Engineer: The target is the desampylase Jamm1: MFVLTREGYDSVLDHAQADTPREACGVFVGERDGDLRRVTAVRRVPNVADAPRVRYELDPEATLAVFDEAAAVGREVVGFYHSHPVGPGRPSATDREHAQWPDRVYVVASLAARPPILDAWLWTGEAFERQAVAVR
The starting minibinder is: RVRRRPLRSRREVKTVYARAFLAYAGRHNGLPDAGMVALFRETFPGMLALYRSSPAAFYDEVEELARR

Analyst: All structures and binding effects discussed here are computed predictions, not measurements.

Engineer: How would Phe21→Tyr/Phe40→Trp in the binder change the interaction? Phe21 rests against target Leu64, and Phe40 against target Glu61.

Analyst: It is predicted to weaken it. Tyr21 only grazes target Leu64, while Trp40 meets both target residues. The larger rings may fit less well, though neither is tested alone.

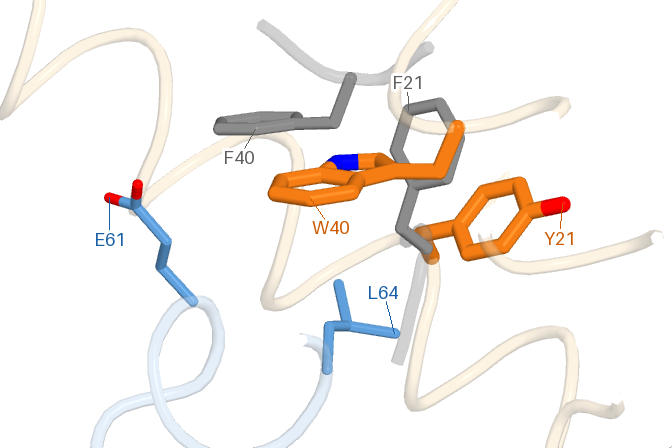
Phe21→Tyr/Phe40→Trp near target Glu61 and Leu64, with old side chains gray, new ones orange and target residues blue. Throughout, dashed lines are the polar contacts of just the one model drawn; the text counts only contacts that most of the models share.

Engineer: True or false: Ala18→Trp/Ala34→Ile would outperform the starting design. Ala18 sits against target Pro60 and Glu61, and Ala34 brushes target Asp68 and Ala71.

Analyst: False, it is predicted to underperform badly. No reliable binding arrangement emerges. Tryptophan may crowd the target helix, but Ile34 could also contribute.

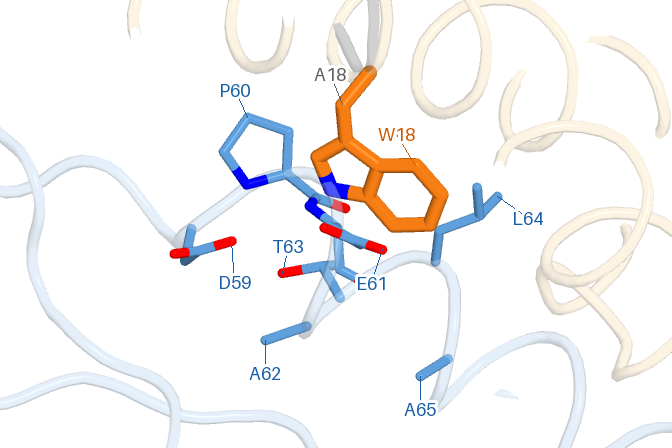
Ala18→Trp overlaid on the earlier pose, with target residues Asp59 through Ala65.

Engineer: Predict the effect of Lys14→Leu/Leu22→Met/Ala34→Lys on complex formation. Lys14 forms a salt bridge with target Glu61, and Leu22 nestles among target Pro60, Thr63, Phe67 and Trp101.

Analyst: It is predicted to be disfavoured. Leu14 touches target Glu61 without pairing charges, Met22 trades target Phe67 for Leu64, and Lys34 finds no lasting partner. Binder Thr15 and Leu31 also lose contacts. The missing bridge and thinner packing probably both matter.

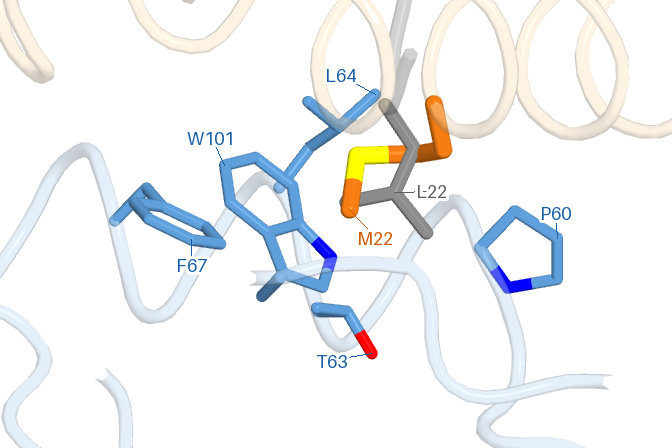
Leu22→Met with target Pro60, Thr63, Leu64, Phe67 and Trp101.

Engineer: Any binding benefit from Gly30→Ile? This loop glycine lightly touches target Phe67 and Arg104.

Analyst: None, it's a predicted liability. Ile30 only skims target Trp101. Binder Arg19 and Pro32 gain packing, but Leu22 loses target Phe67. A branched side chain may restrict the loop and reseat the binder.

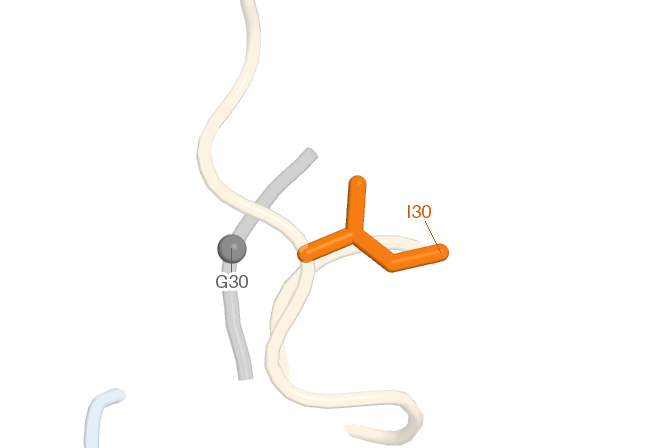
Gly30→Ile, with the old binder overlaid on the new pose.

Engineer: How would Leu22→His/Phe40→Asn change the interaction? Leu22 occupies the target's nonpolar patch, and Phe40 leans on target Glu61.

Analyst: It is expected to weaken it greatly, leaving no dependable model of the complex. Polar replacements probably cover that surface poorly and cost more to remove from water.

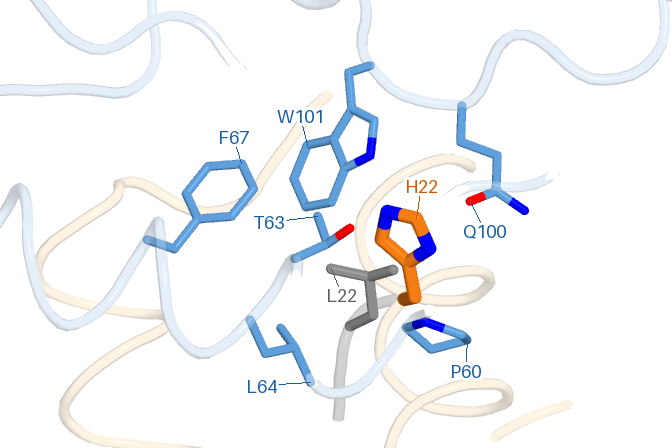
Leu22→His with target Pro60, Thr63, Leu64, Phe67, Gln100 and Trp101.

Engineer: True or false: Ala25→Gly would outperform the best design so far. Ala25, in the first helix, has no consistent target contact.

Analyst: False, the two are predicted to roughly tie. Gly25 has no lasting contact either, suggesting the methyl group adds little here. Alanine stays.

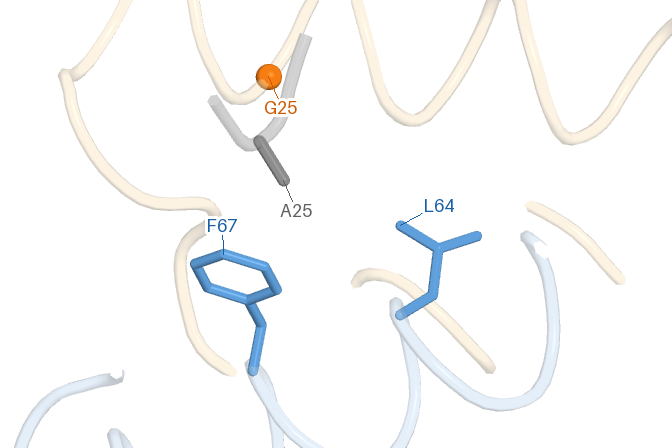
Ala25→Gly with target Leu64 and Phe67.

Engineer: Predict the effect of Arg19→Ile on complex formation. Arg19 forms a salt bridge with target Glu57 and lies against target Pro60.

Analyst: It is predicted to be disfavoured. Ile19 keeps the proline contact but cannot pair with the glutamate, and binder Leu22 loses target Phe67. Arginine's charge and reach appear useful.

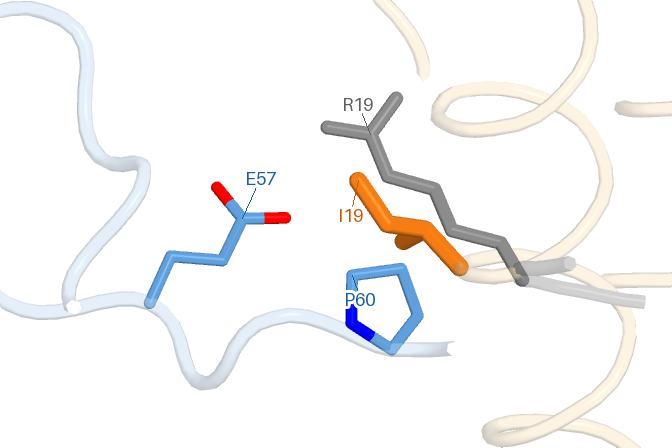
Arg19→Ile with target Glu57 and Pro60.

Engineer: Any binding benefit from Ala18→Phe/Asn29→Glu? Ala18 faces target Pro60 and Glu61, while Asn29, in the loop, has no regular partner.

Analyst: No predicted benefit or harm, so neither is kept. The binder shifts, putting Phe18 against target Pro60, Thr63 and Leu64. Binder Asp33 gains target Phe67 and a salt bridge to target Arg104, while binder Arg19 and Leu22 lose some packing. Gains and losses may cancel.

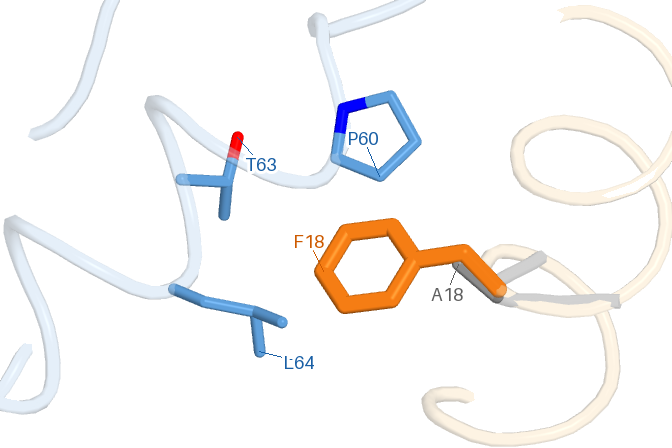
Ala18→Phe with target Pro60, Thr63 and Leu64, the old binder overlaid on the new pose.

Engineer: How would Leu22→Lys/Phe40→Ile change the interaction? These replace the leucine beside target Phe67 and Trp101 and the ring beside target Glu61.

Analyst: It is predicted to weaken it sharply, with no trustworthy placement of the binder. Burying lysine's charge in a nonpolar patch is a likely cost, though Ile40 may add to it.

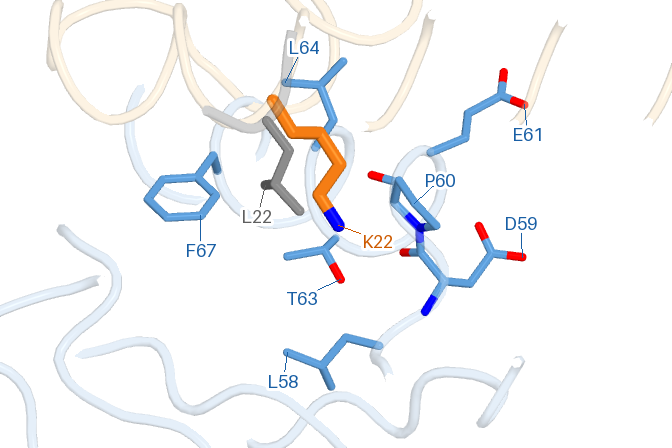
Leu22→Lys overlaid on the earlier pose, with target residues including Pro60, Thr63, Leu64 and Phe67.

Engineer: True or false: Leu22→Gly/Ala25→Ser would outperform the best design so far. This changes that same leucine and the unengaged alanine one turn along.

Analyst: False, it is predicted to fall far behind, and its position on the target is uncertain. Glycine removes the leucine's packing surface and may also loosen the helix.

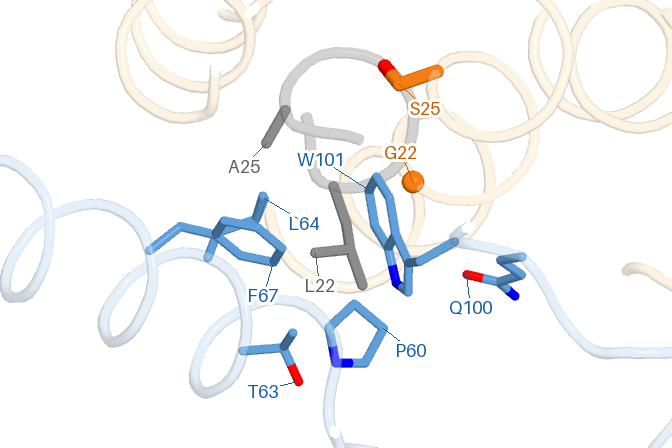
Leu22→Gly/Ala25→Ser with target Pro60, Thr63, Leu64, Phe67, Gln100 and Trp101.

Engineer: Predict the effect of Lys14→Tyr/Val37→Lys/Phe40→Tyr on complex formation. Lys14 and Phe40 meet target Glu61. Val37 touches target Leu64, Ala65 and Asp68, its backbone hydrogen-bonding to that aspartate.

Analyst: It is predicted to be disfavoured. Tyr14 touches target Glu61 without a salt bridge, Lys37 retains only packing against target Asp68, and Tyr40 moves to target Leu64. Binder Leu31 also loses target Phe67. Several losses plausibly add up.

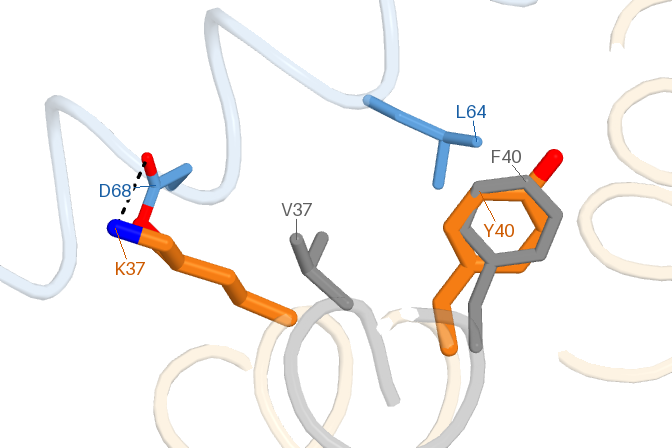
Val37→Lys/Phe40→Tyr with target Leu64 and Asp68, the old binder overlaid on the new pose.

Engineer: Any binding benefit from Met36→Glu? The backbone of Met36, in the second helix, hydrogen-bonds to target Asp68.

Analyst: None, it's a modelled liability. That bond disappears, although binder Pro32 picks up target Leu64. The new glutamate and the target aspartate probably repel each other.

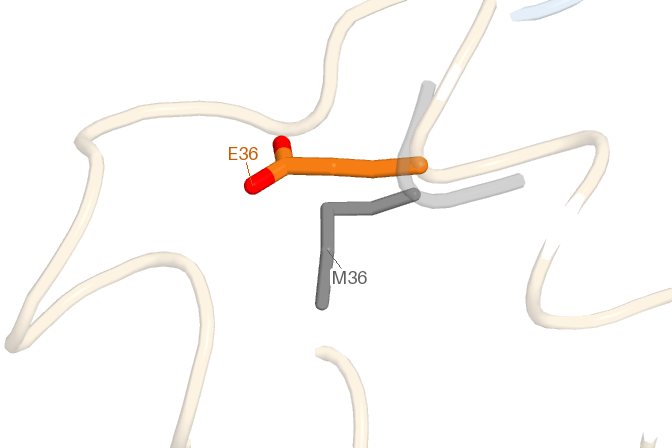
Met36→Glu, with the old binder overlaid on the new pose.

Engineer: How would Phe21→His/Gly30→Val/Tyr59→Phe change the interaction? Phe21 contacts target Leu64, Gly30 grazes target Phe67 and Arg104, and Tyr59, in the binder's third helix, has no stable target contact.

Analyst: It is expected to change little, so the starting design remains. His21 brushes target Leu64, Val30 brushes target Trp101, and Phe59 stays unengaged. A new backbone hydrogen bond from binder Ala34 to target Asp68 may offset Leu22 losing target Phe67.

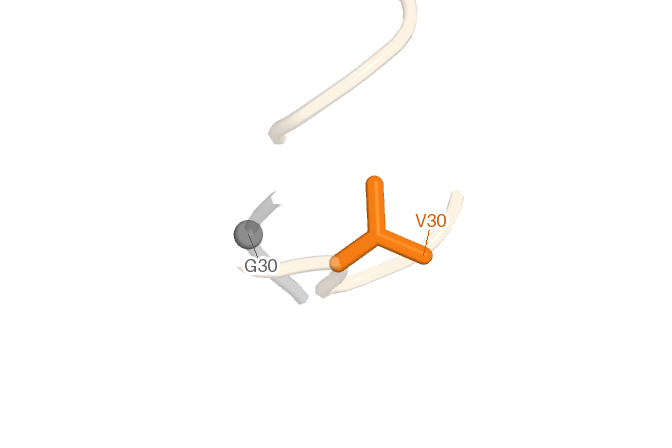
Gly30→Val, with the old binder overlaid on the new pose.

Engineer: True or false: Val37→Tyr/Arg41→Lys would outperform the best design so far. Val37 meets target Leu64, Ala65 and Asp68, and Arg41 forms a salt bridge with target Glu61.

Analyst: True, it is predicted to outperform it, and both mutations carry forward. Tyr37 keeps valine's contacts and adds packing and a hydrogen bond with target Glu61. Lys41 loses the bridge, and binder Leu22 and Leu31 lose target Phe67. Tyrosine's reach may outweigh those losses, but its effect isn't isolated.

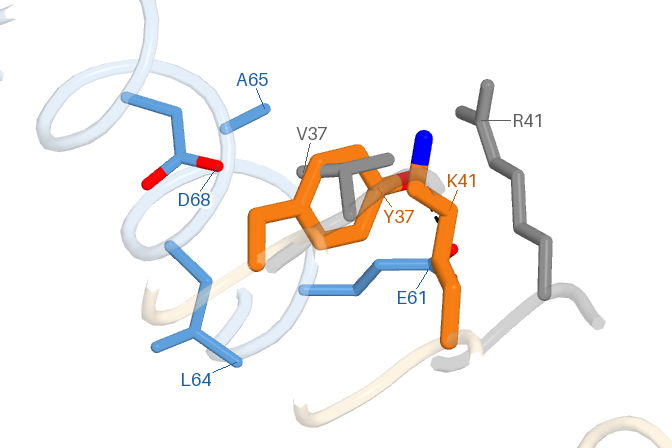
Val37→Tyr/Arg41→Lys with target Glu61, Leu64, Ala65 and Asp68.

Engineer: Predict the effect on complex formation of adding Phe21→His alone. Phe21 still lies against target Leu64.

Analyst: It is predicted to be favoured, and His21 is kept. It holds the contact with target Leu64, which binder Met36 now also reaches. The smaller ring may let its neighbours settle closer. The earlier histidine mutant only tied, so surrounding residues probably matter.

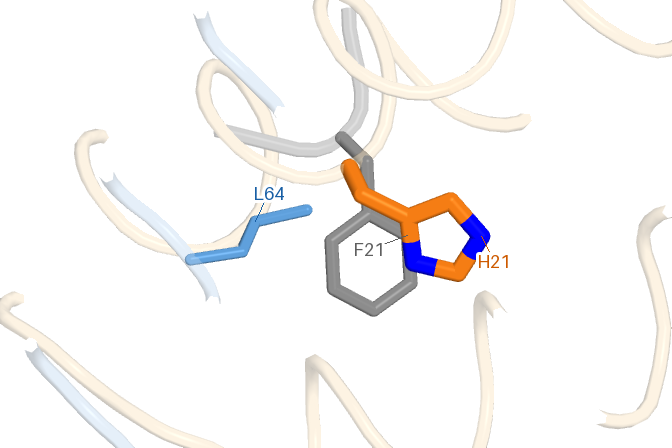
Phe21→His with target Leu64.

Engineer: Any binding benefit from Met36→Asn? Met36 now touches target Leu64 besides bonding through its backbone to target Asp68.

Analyst: None, it's a predicted liability. Asn36 preserves the backbone bond but loses the leucine contact, probably because it is too short and polar.

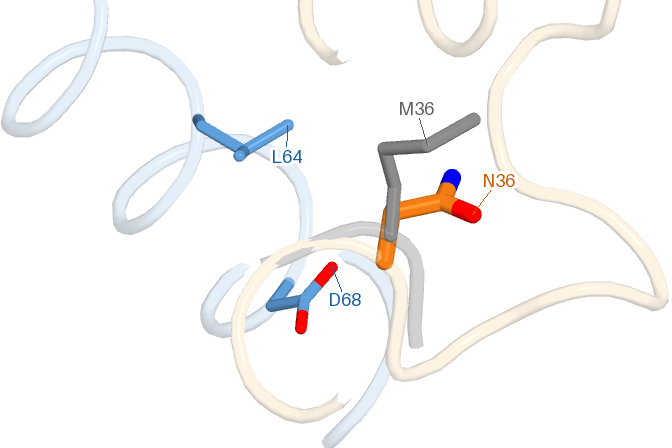
Met36→Asn with target Leu64 and Asp68.

Engineer: How would Ala18→Leu/Ala23→Arg/Tyr37→Val change the interaction? Ala18 contacts target Pro60 and Glu61, Ala23 skims target Gln100, and Tyr37 spans target Glu61, Leu64, Ala65 and Asp68.

Analyst: It is predicted to weaken it severely, with no credible bound arrangement to explain why. Leu18 might fit poorly, but phenylalanine was tolerated there with a shift, so size alone is no explanation.

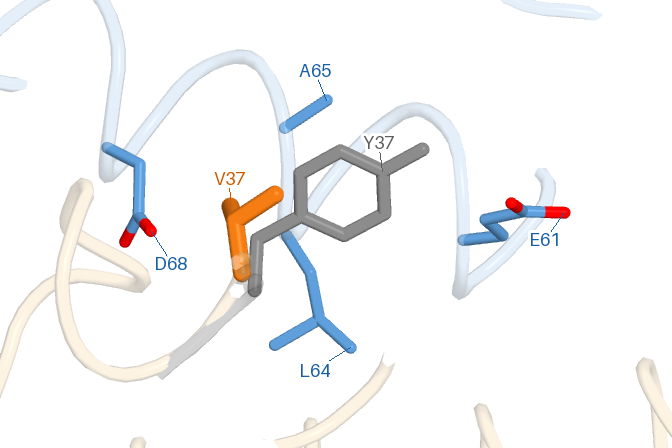
Tyr37→Val overlaid on the earlier pose, with target Glu61, Leu64, Ala65 and Asp68.

Engineer: True or false: Thr15→Ser/Ala25→Met/Tyr37→Val would outperform the best design so far. Thr15 touches target Pro60, Ala25 now touches target Trp101, and Tyr37 hydrogen-bonds to target Glu61 and Asp68.

Analyst: True, it is predicted to bind better, and all three are kept. Met25 spreads across target Leu64, Phe67 and Trp101, Val37 meets target Phe67 and Asp68, and Ser15 only grazes target Pro60. Binder Asn29 hydrogen-bonds to the backbone of target Pro102, and binder Asp33 gains target Phe67 and a salt bridge to target Arg104. Binder Ala18, His21 and Met36 lose some packing. Fuller coverage of the nonpolar patch may explain the gain, though no single mutation can take credit.

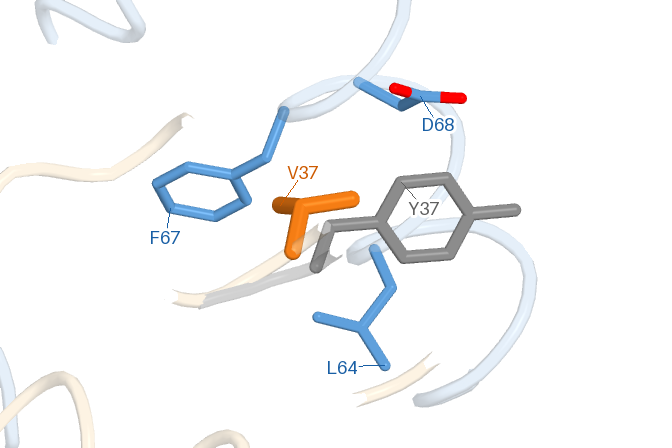
Tyr37→Val with target Leu64, Phe67 and Asp68, the old binder overlaid on the new pose.

Engineer: Predict the effect of Ala18→Gly on complex formation. Ala18 rests on target Pro60.

Analyst: It is predicted to be strongly disfavoured. Gly18 scarcely reaches target Pro60 and Leu64, binder Met25 loses target Leu64, and binder Asn29 loses a hydrogen bond to target Arg104. Alanine's methyl group probably both seats and steadies the helix.

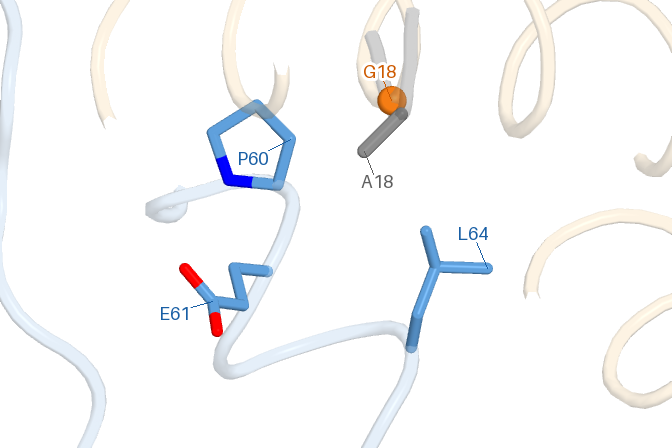
Ala18→Gly with target Pro60, Glu61 and Leu64.

Engineer: Which design is best overall?

Analyst: The one carrying Thr15→Ser/Phe21→His/Ala25→Met/Arg41→Lys, with valine back at position 37. It is predicted to bind far better than the start, with a confidently modelled interface.
Its sequence is: RVRRRPLRSRREVKSVYARAHLAYMGRHNGLPDAGMVALFKETFPGMLALYRSSPAAFYDEVEELARR

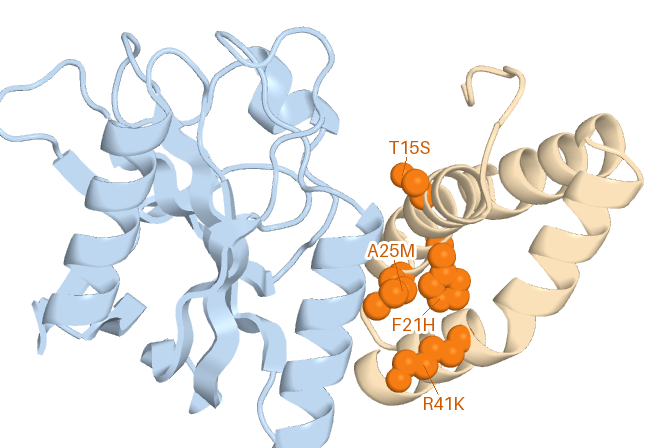
The final complex, with the target pale blue, the binder pale orange and side chains that differ from the start as orange spheres.

Engineer: What does this target want from a binder?

Analyst: The predictions favour nonpolar coverage of target Pro60, Leu64, Phe67 and Trp101. Binder Leu22 and Met25 form the centre, supported by Ala18, Val37 and Phe40. Tyrosine at 37 and histidine at 21 can also suit, depending on their neighbours.

Around that centre, they favour complementary charges: binder Lys14 with target Glu61, binder Arg19 with target Glu57, binder Lys41 with target Asp68, and binder Asp33 with target Arg104. Binder Asn29 adds hydrogen bonds to target Pro102 and Arg104.

In the binder, they argue against glycine at 18, isoleucine at 19 or 30, and glutamate or asparagine at 36. Combined mutations also caution against polar residues or glycine at 22, losing the charge at 14, and replacing Phe40. Larger side chains at 18 bring at best a predicted tie.